The target is a bacterial addiction module toxin: MYQVILEEPVQRQIRKLDPFVQKRLFRALVKLEKNPRAAGTKKLRGINDLYRLRVGDFRVLYQIEDDKLFVLVVALGHRRDIYRF

The starting nanobody, numbered sequentially along its chain: QVQLQESGGGLVQAGDSLRLSCAASGRTSSLVAAGWFRQAPGKEREFVAGIILQVGLTHYADFVKGRFTISRDNVKNTVYLQMNSLKPEDTAVYYCAAGASVGLSDSGEGYTYWGQGTQVTVSS

Predicted complex (target, then binder):
Amino acid sequence: MYQVILEEPVQRQIRKLDPFVQKRLFRALVKLEKNPRAAGTKKLRGINDLYRLRVGDFRVLYQIEDDKLFVLVVALGHRRDIYRF
Amino acid sequence: QVQLQESGGGLVQAGDSLRLSCAASGRTSSLVAAGWFRQAPGKEREFVAGIILQVGLTHYADFVKGRFTISRDNVKNTVYLQMNSLKPEDTAVYYCAAGASVGLSDSGEGYTYWGQGTQVTVSS
Repeated sequence: MYQVILEEPVQRQIRKLDPFVQKRLFRALVKLEKNPRAAGTKKLRGINDLYRLRVGDFRVLYQIEDDKLFVLVVALGHRRDIYRF
Repeated sequence: QVQLQESGGGLVQAGDSLRLSCAASGRTSSLVAAGWFRQAPGKEREFVAGIILQVGLTHYADFVKGRFTISRDNVKNTVYLQMNSLKPEDTAVYYCAAGASVGLSDSGEGYTYWGQGTQVTVSS
């Protein structure tokens, strides 16, 4: 199984969310431990084999290191944030 | 650094209940998950139960079969293992573990910090 590690900025973002959303996000993150490429994930083209997990209105970005069996969660964003920049 | 201290172990009879506690001190705000492991003499350490501290999501080894319950008190920085209907095969040293990974994994590799263990002995 993979170790799923949250970078500190991601941890802080999750703490600010509604408790129901927090629980939903953690349930989805736990599933990455068994299969970081399961349904609901997408490999993004480009730098460093970045992956996206969709959880409701949120997107979780992460990297997979298969040799060391870890997943590094590097970003969390609401889908609307794209339209505000 | 985080220090973990287990307590609550002892000698009990089959069918009895026992509650283990694990008090965390130090930089506990970095902890994401905690769990309990056990090791009987001559056997490998095995996962018992895990919890994501912030949201209370739990996971149990199959042999628990609803007999044990993991919980936490975030005010006291303490994790508990309520053990009911104890059997002689539950005899082991029980270890508390915690780490910064999402940590419902039963491998132990996501748990950075470990306590020294508390002995639980269940007589027939």

All structures here were computed, and every effect on binding was judged from those predictions rather than measured.

Round 1 made E109R in CDR3, and the variant scored above the starting design. Glutamate had formed a backbone hydrogen bond with target Q3. Arginine packed against target Q3 and L69 and hydrogen-bonded to the backbone of K68 and L69. Its longer reach probably outweighed the loss of a bond between binder G103 and target E33. This design became the template, the running best on which substitutions were made.

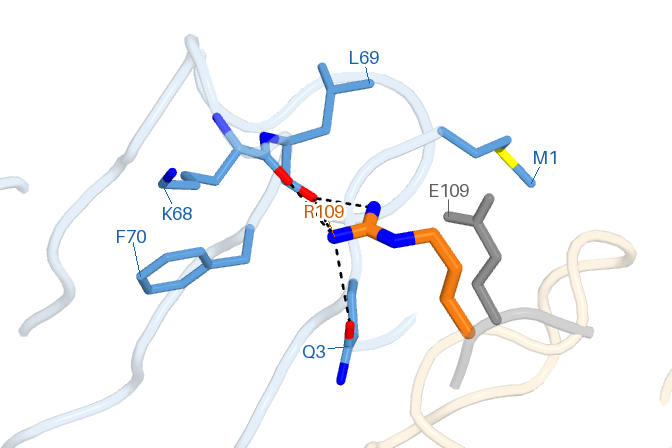
E109R near target Q3, K68 and L69, with the old side chain gray, the new one orange and target residues blue. Each close-up shows one of several predicted models, with close polar atoms joined by dashes; the text counts only contacts that most of the models share.

In round 2, L57D in CDR2 gave a far poorer predicted binder. Leucine had rested against K23, F26 and R27 on a target helix, and the variant had no reliable pose. Although aspartate complements basic neighbors, this template apparently depended on leucine's nonpolar packing.

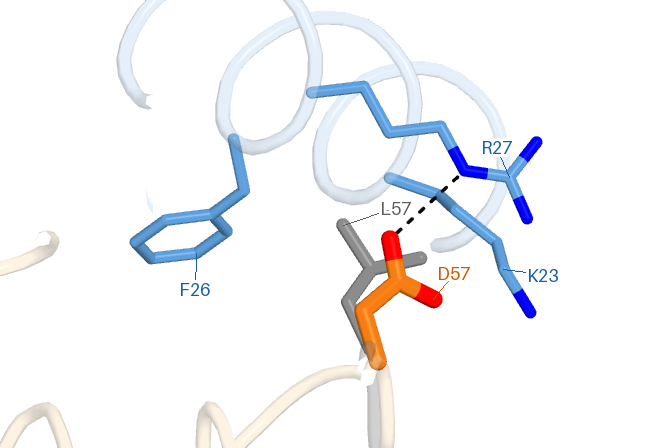
L57D beside target K23, F26 and R27.

V102F, in round 3, scored far below the template. This CDR3 valine paired its backbone with target V4 while its side chain nestled among V4, L6, L29 and V30. The model could not place the variant with confidence, perhaps because the ring was too bulky for that hydrophobic pocket.

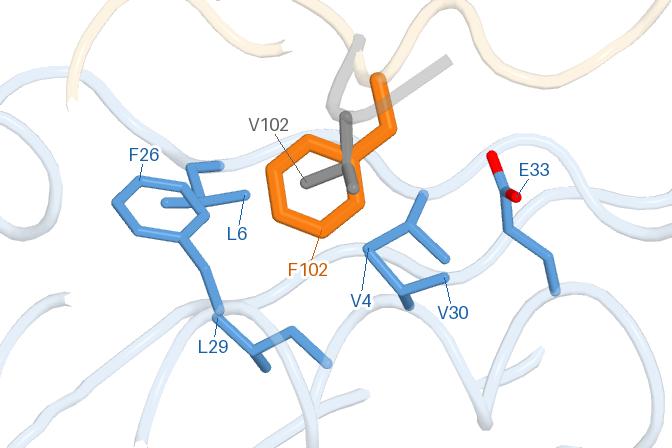
V102F among target V4, L6, F26, L29 and V30.

Round 4 combined S105V + R109Q in CDR3 and produced a poorer predicted binder. Valine kept serine's backbone bond to target E33 but packed against E33 instead of M1. Glutamine made a backbone bond with target Q3 and gave up arginine's contacts with K68 and L69. That loss is a plausible cause, though the two effects were not separated.

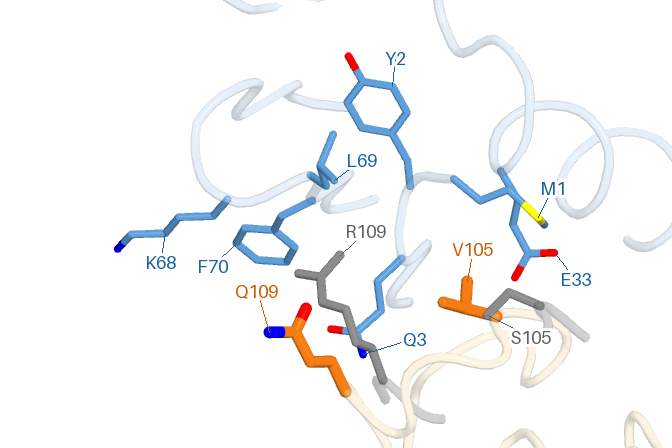
S105V + R109Q with target M1, Q3, E33, K68 and L69.

With S29I in CDR1, round 5 scored level with the template. Serine had only grazed target Q11 and R15, whereas isoleucine packed against R15. Meanwhile, binder L104 lost its packing with target V30, and binder R109 with target L69, which may have cancelled the gain. The substitution was not kept.

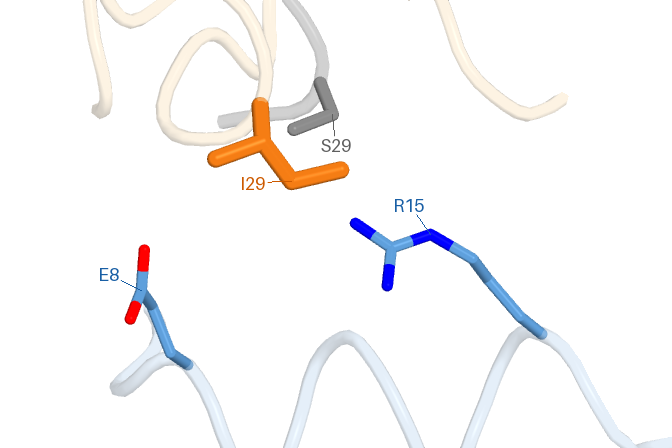
S29I near target E8 and R15.

Round 6 tested G103L in CDR3, which scored below the template. Glycine had made only faint contact with target V4 and E33, and the leucine variant lacked a dependable pose. A branched, nonpolar side chain may be a poor neighbor for the acidic E33.

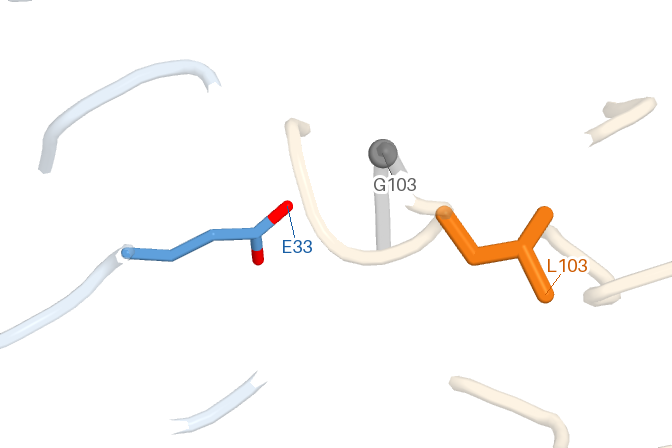
G103L next to target E33.

V55D + L57Q made the round 7 design a far poorer predicted binder. In CDR2, valine had packed against target Q22, K23 and F26, and leucine against K23, F26 and R27. No convincing complex emerged, plausibly because two polar residues had replaced much of the nonpolar cover over F26.

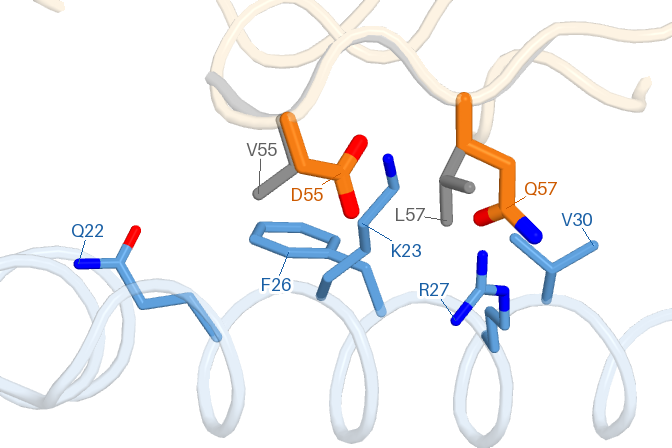
V55D + L57Q laid onto the template's pose, with target Q22, K23, F26 and R27.

Round 8 paired I52L in CDR2 with L104K in CDR3 and scored below the template. Leucine 52 still touched target F26. Lysine 104 kept a backbone bond to target E33 but traded packing on V30 for M1 and E33. Elsewhere, binder V32 gained contact with target L6 and F26, and binder A100 paired backbones with L6. However, binder Q54 and L57 both left F26, and Q54 lost its bond to target Q22, so a loosened CDR2 may explain the decline.

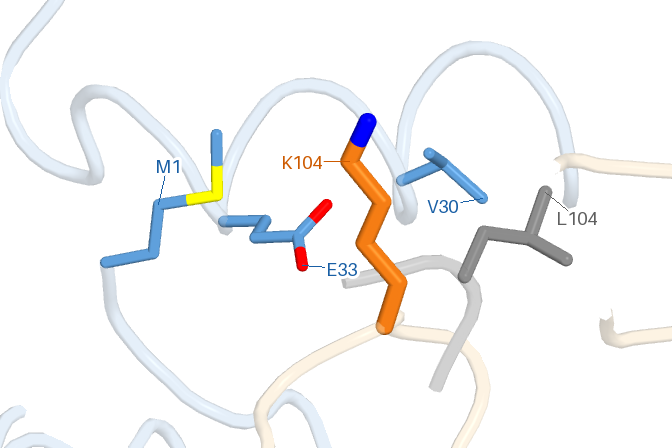
L104K with target M1, V30 and E33.

In round 9, I52V + V102L scored far below the template. The variant had no trustworthy pose, despite the conservative chemistry. A shorter residue 52 may have pulled away from target F26, or a longer residue 102 may have crowded the pocket at target V4, L6, L29 and V30.

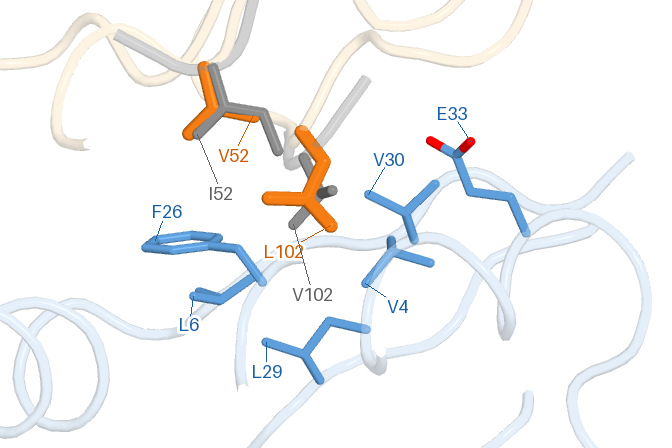
I52V + V102L with target V4, L6, F26, L29 and V30.

L57A, in round 10, also gave a far poorer predicted binder, again without a settled pose. Alanine removed most of the side chain that had covered target K23, F26 and R27 and added no charge. This supported the inference that the template needed leucine's packing.

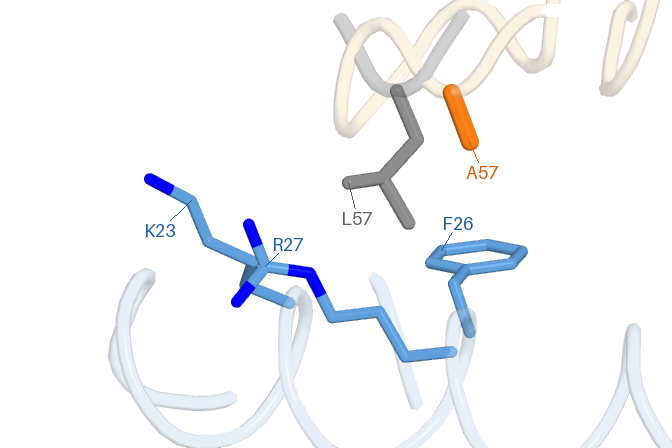
L57A facing target K23, F26 and R27.

Round 11 introduced Q54E + V55F in CDR2 and scored far below the template. Glutamine had hydrogen-bonded to target Q22 and packed against F26, with valine alongside. The variant's placement was uncertain. Either a charge beside F26 or a large ring in valine's space could have been responsible.

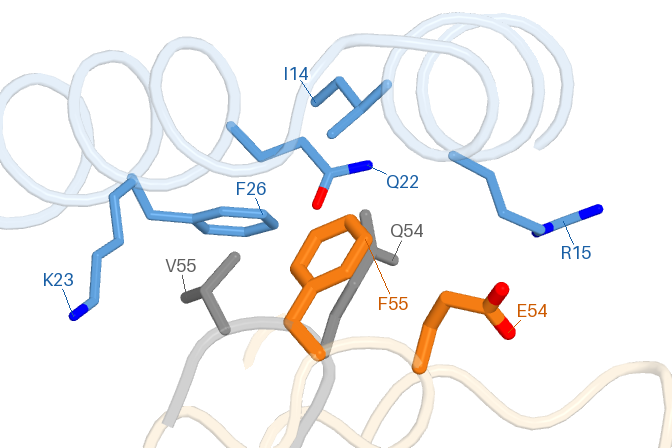
Q54E + V55F near target R15, Q22, K23 and F26.

For round 12, V55Y + R109E yielded a far poorer predicted binder with no credible pose. Residue 109 reverted to the starting glutamate, which had not reached target K68 and L69 but had supported a defined complex. Tyrosine was therefore the likelier disruption, perhaps being too large to lie against target Q22, K23 and F26.

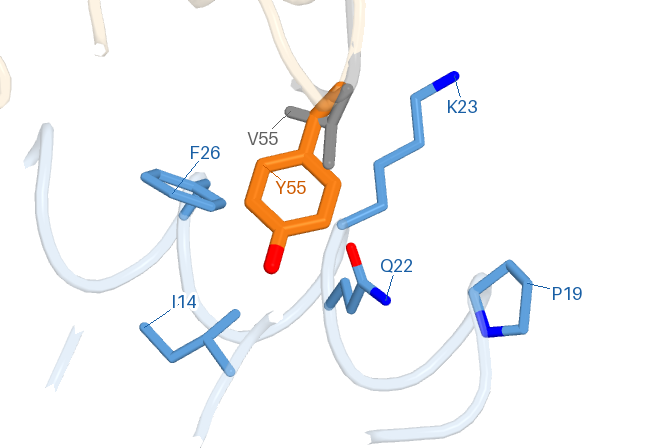
V55Y laid onto the template's pose, beside target Q22, K23 and F26.

The S29H + V55T variant of round 13 scored far below the template, and its pose was unresolved. Serine 29 had scarcely met target Q11 and R15, and had tolerated isoleucine. Threonine resembles valine in shape but would bring a hydroxyl to the packing at target Q22, K23 and F26. That polarity may have mattered, although histidine could not be ruled out.

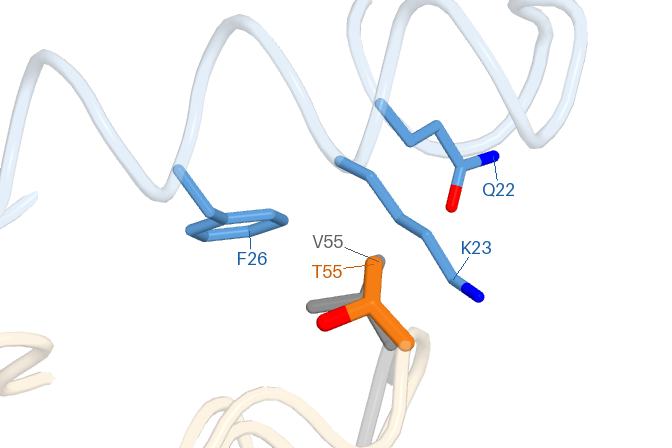
V55T against target Q22, K23 and F26.

Round 14 joined Q54M + L57D and produced a far better predicted binder. Methionine gave up glutamine's hydrogen bond but packed against target I14, R15, Q22 and F26. Aspartate exchanged leucine's packing for salt bridges with target K23 and R27. Binder S30 and V55 gained backbone bonds to target Q11 and K23, respectively, and binder V32 reached F26. Binder S105 lost its bond to target E33, and binder R109 its packing on L69.

L57D alone had scored far below this same template, so its effect depended on residue 54. Methionine probably supplied enough nonpolar anchoring to free position 57 for charge pairing, although Q54M was never tested alone. Both substitutions entered the template.

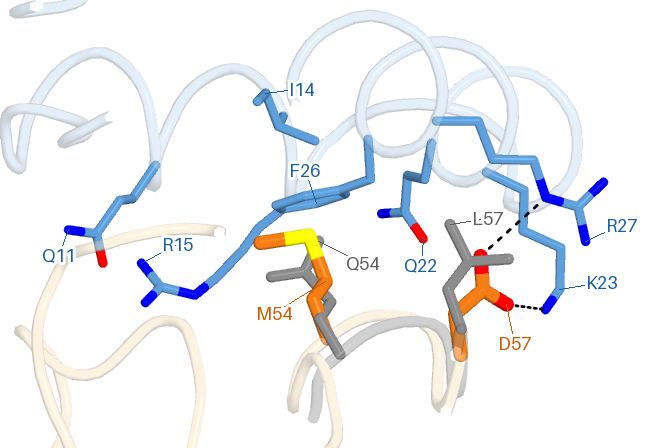
Q54M + L57D with target I14, R15, Q22, K23, F26 and R27.

In round 15, G103R + D106G in CDR3 scored above the new template. Where glycine had made little contact, arginine packed against target V30 and E33 and formed a salt bridge with E33, which leucine in round 6 could not have offered. Binder S101 and Y111 also gained packing on target Q3 and I5, respectively. Neither version of residue 106 touched the target consistently, so arginine was the likelier contributor, though glycine may have helped the loop adjust. Both were carried forward.

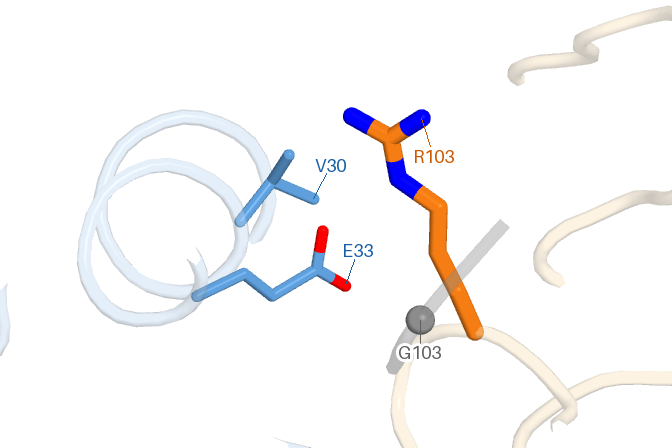
G103R beside target V30 and E33.

A100V in CDR3, tried in round 16, left predicted binding about the same. Both residues paired with target L6 through the backbone, so side-chain size seemed to matter little. Binder R109 lost its bond to the target L69 backbone, and the template kept alanine.

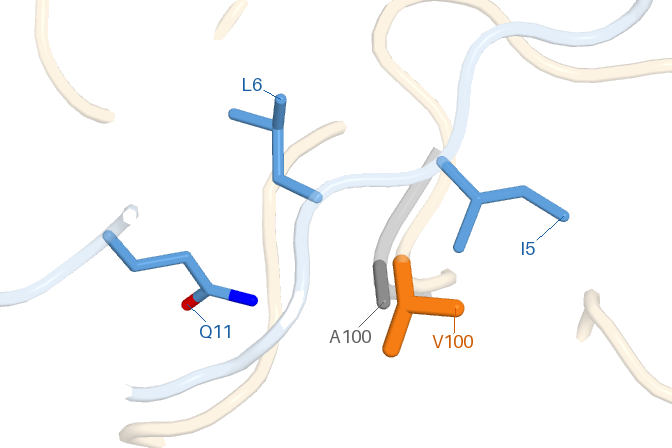
A100V near target I5, L6 and Q11.

Round 17 made D57T + R103V, which scored far below the template. Threonine had no lasting target contact and valine only brushed target E33, so the salt bridges to K23, R27 and E33 all vanished. Binder V32 and Y111 also lost their packing on target F26 and I5, while binder R109 gained a bond to the target M1 backbone. The missing charge pairs probably drove the drop, in unknown shares.

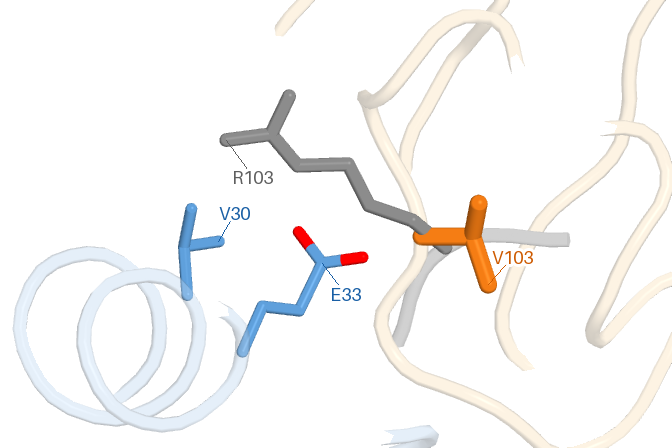
R103V with target V30 and E33.

In round 18, S101A + V102G in CDR3 gave a far poorer predicted binder that could not be placed reliably. Alanine lacked the hydroxyl of a serine that had hydrogen-bonded to target Q3. Glycine removed the side chain that had filled the pocket of target V4, L6, F26, L29 and V30. Both changes could have loosened the loop from the target's strand.

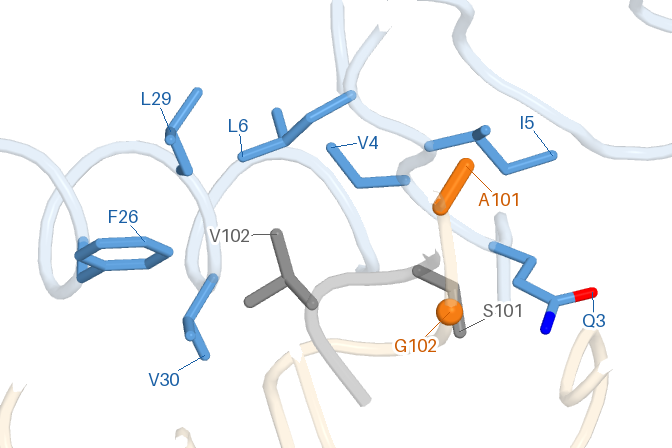
S101A + V102G laid onto the template's pose, with target Q3, V4, L6, F26, L29 and V30.

The best design overall came from round 15 and carried Q54M + L57D + G103R + D106G + E109R. It scored far above the start and had a confidently predicted interface.

Its sequence: QVQLQESGGGLVQAGDSLRLSCAASGRTSSLVAAGWFRQAPGKEREFVAGIILMVGDTHYADFVKGRFTISRDNVKNTVYLQMNSLKPEDTAVYYCAAGASVRLSGSGRGYTYWGQGTQVTVSS

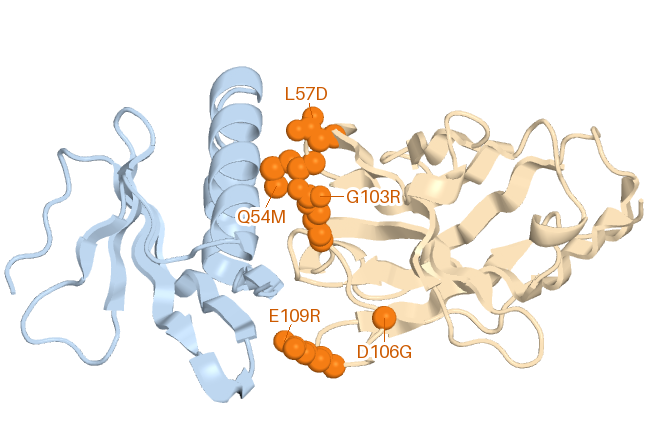
The final complex, with the target pale blue, the binder pale orange and side chains that differ from the start as orange spheres.

Against this target, the predictions favored a close-fitting nonpolar center bordered by complementary charges. Binder I52, M54 and V55, joined by V32, covered target F26 and its surroundings. Binder V102 filled the neighboring pocket, and it and A100 paired backbones with the target strand at V4 and L6. At the edges, the predictions favored an acidic residue at binder 57 for target K23 and R27, arginine at 103 for target E33, and a long hydrogen-bond donor at 109 for the backbone of target K68 and L69.

The models argued against replacing either valine at binder 55 or 102, since every variant that did so scored far lower, though most carried a second substitution. They also disfavored nonpolar branches at 103 and giving up leucine's packing at 57 without methionine at 54. Extra nonpolar bulk at 29 or 100 brought no predicted gain.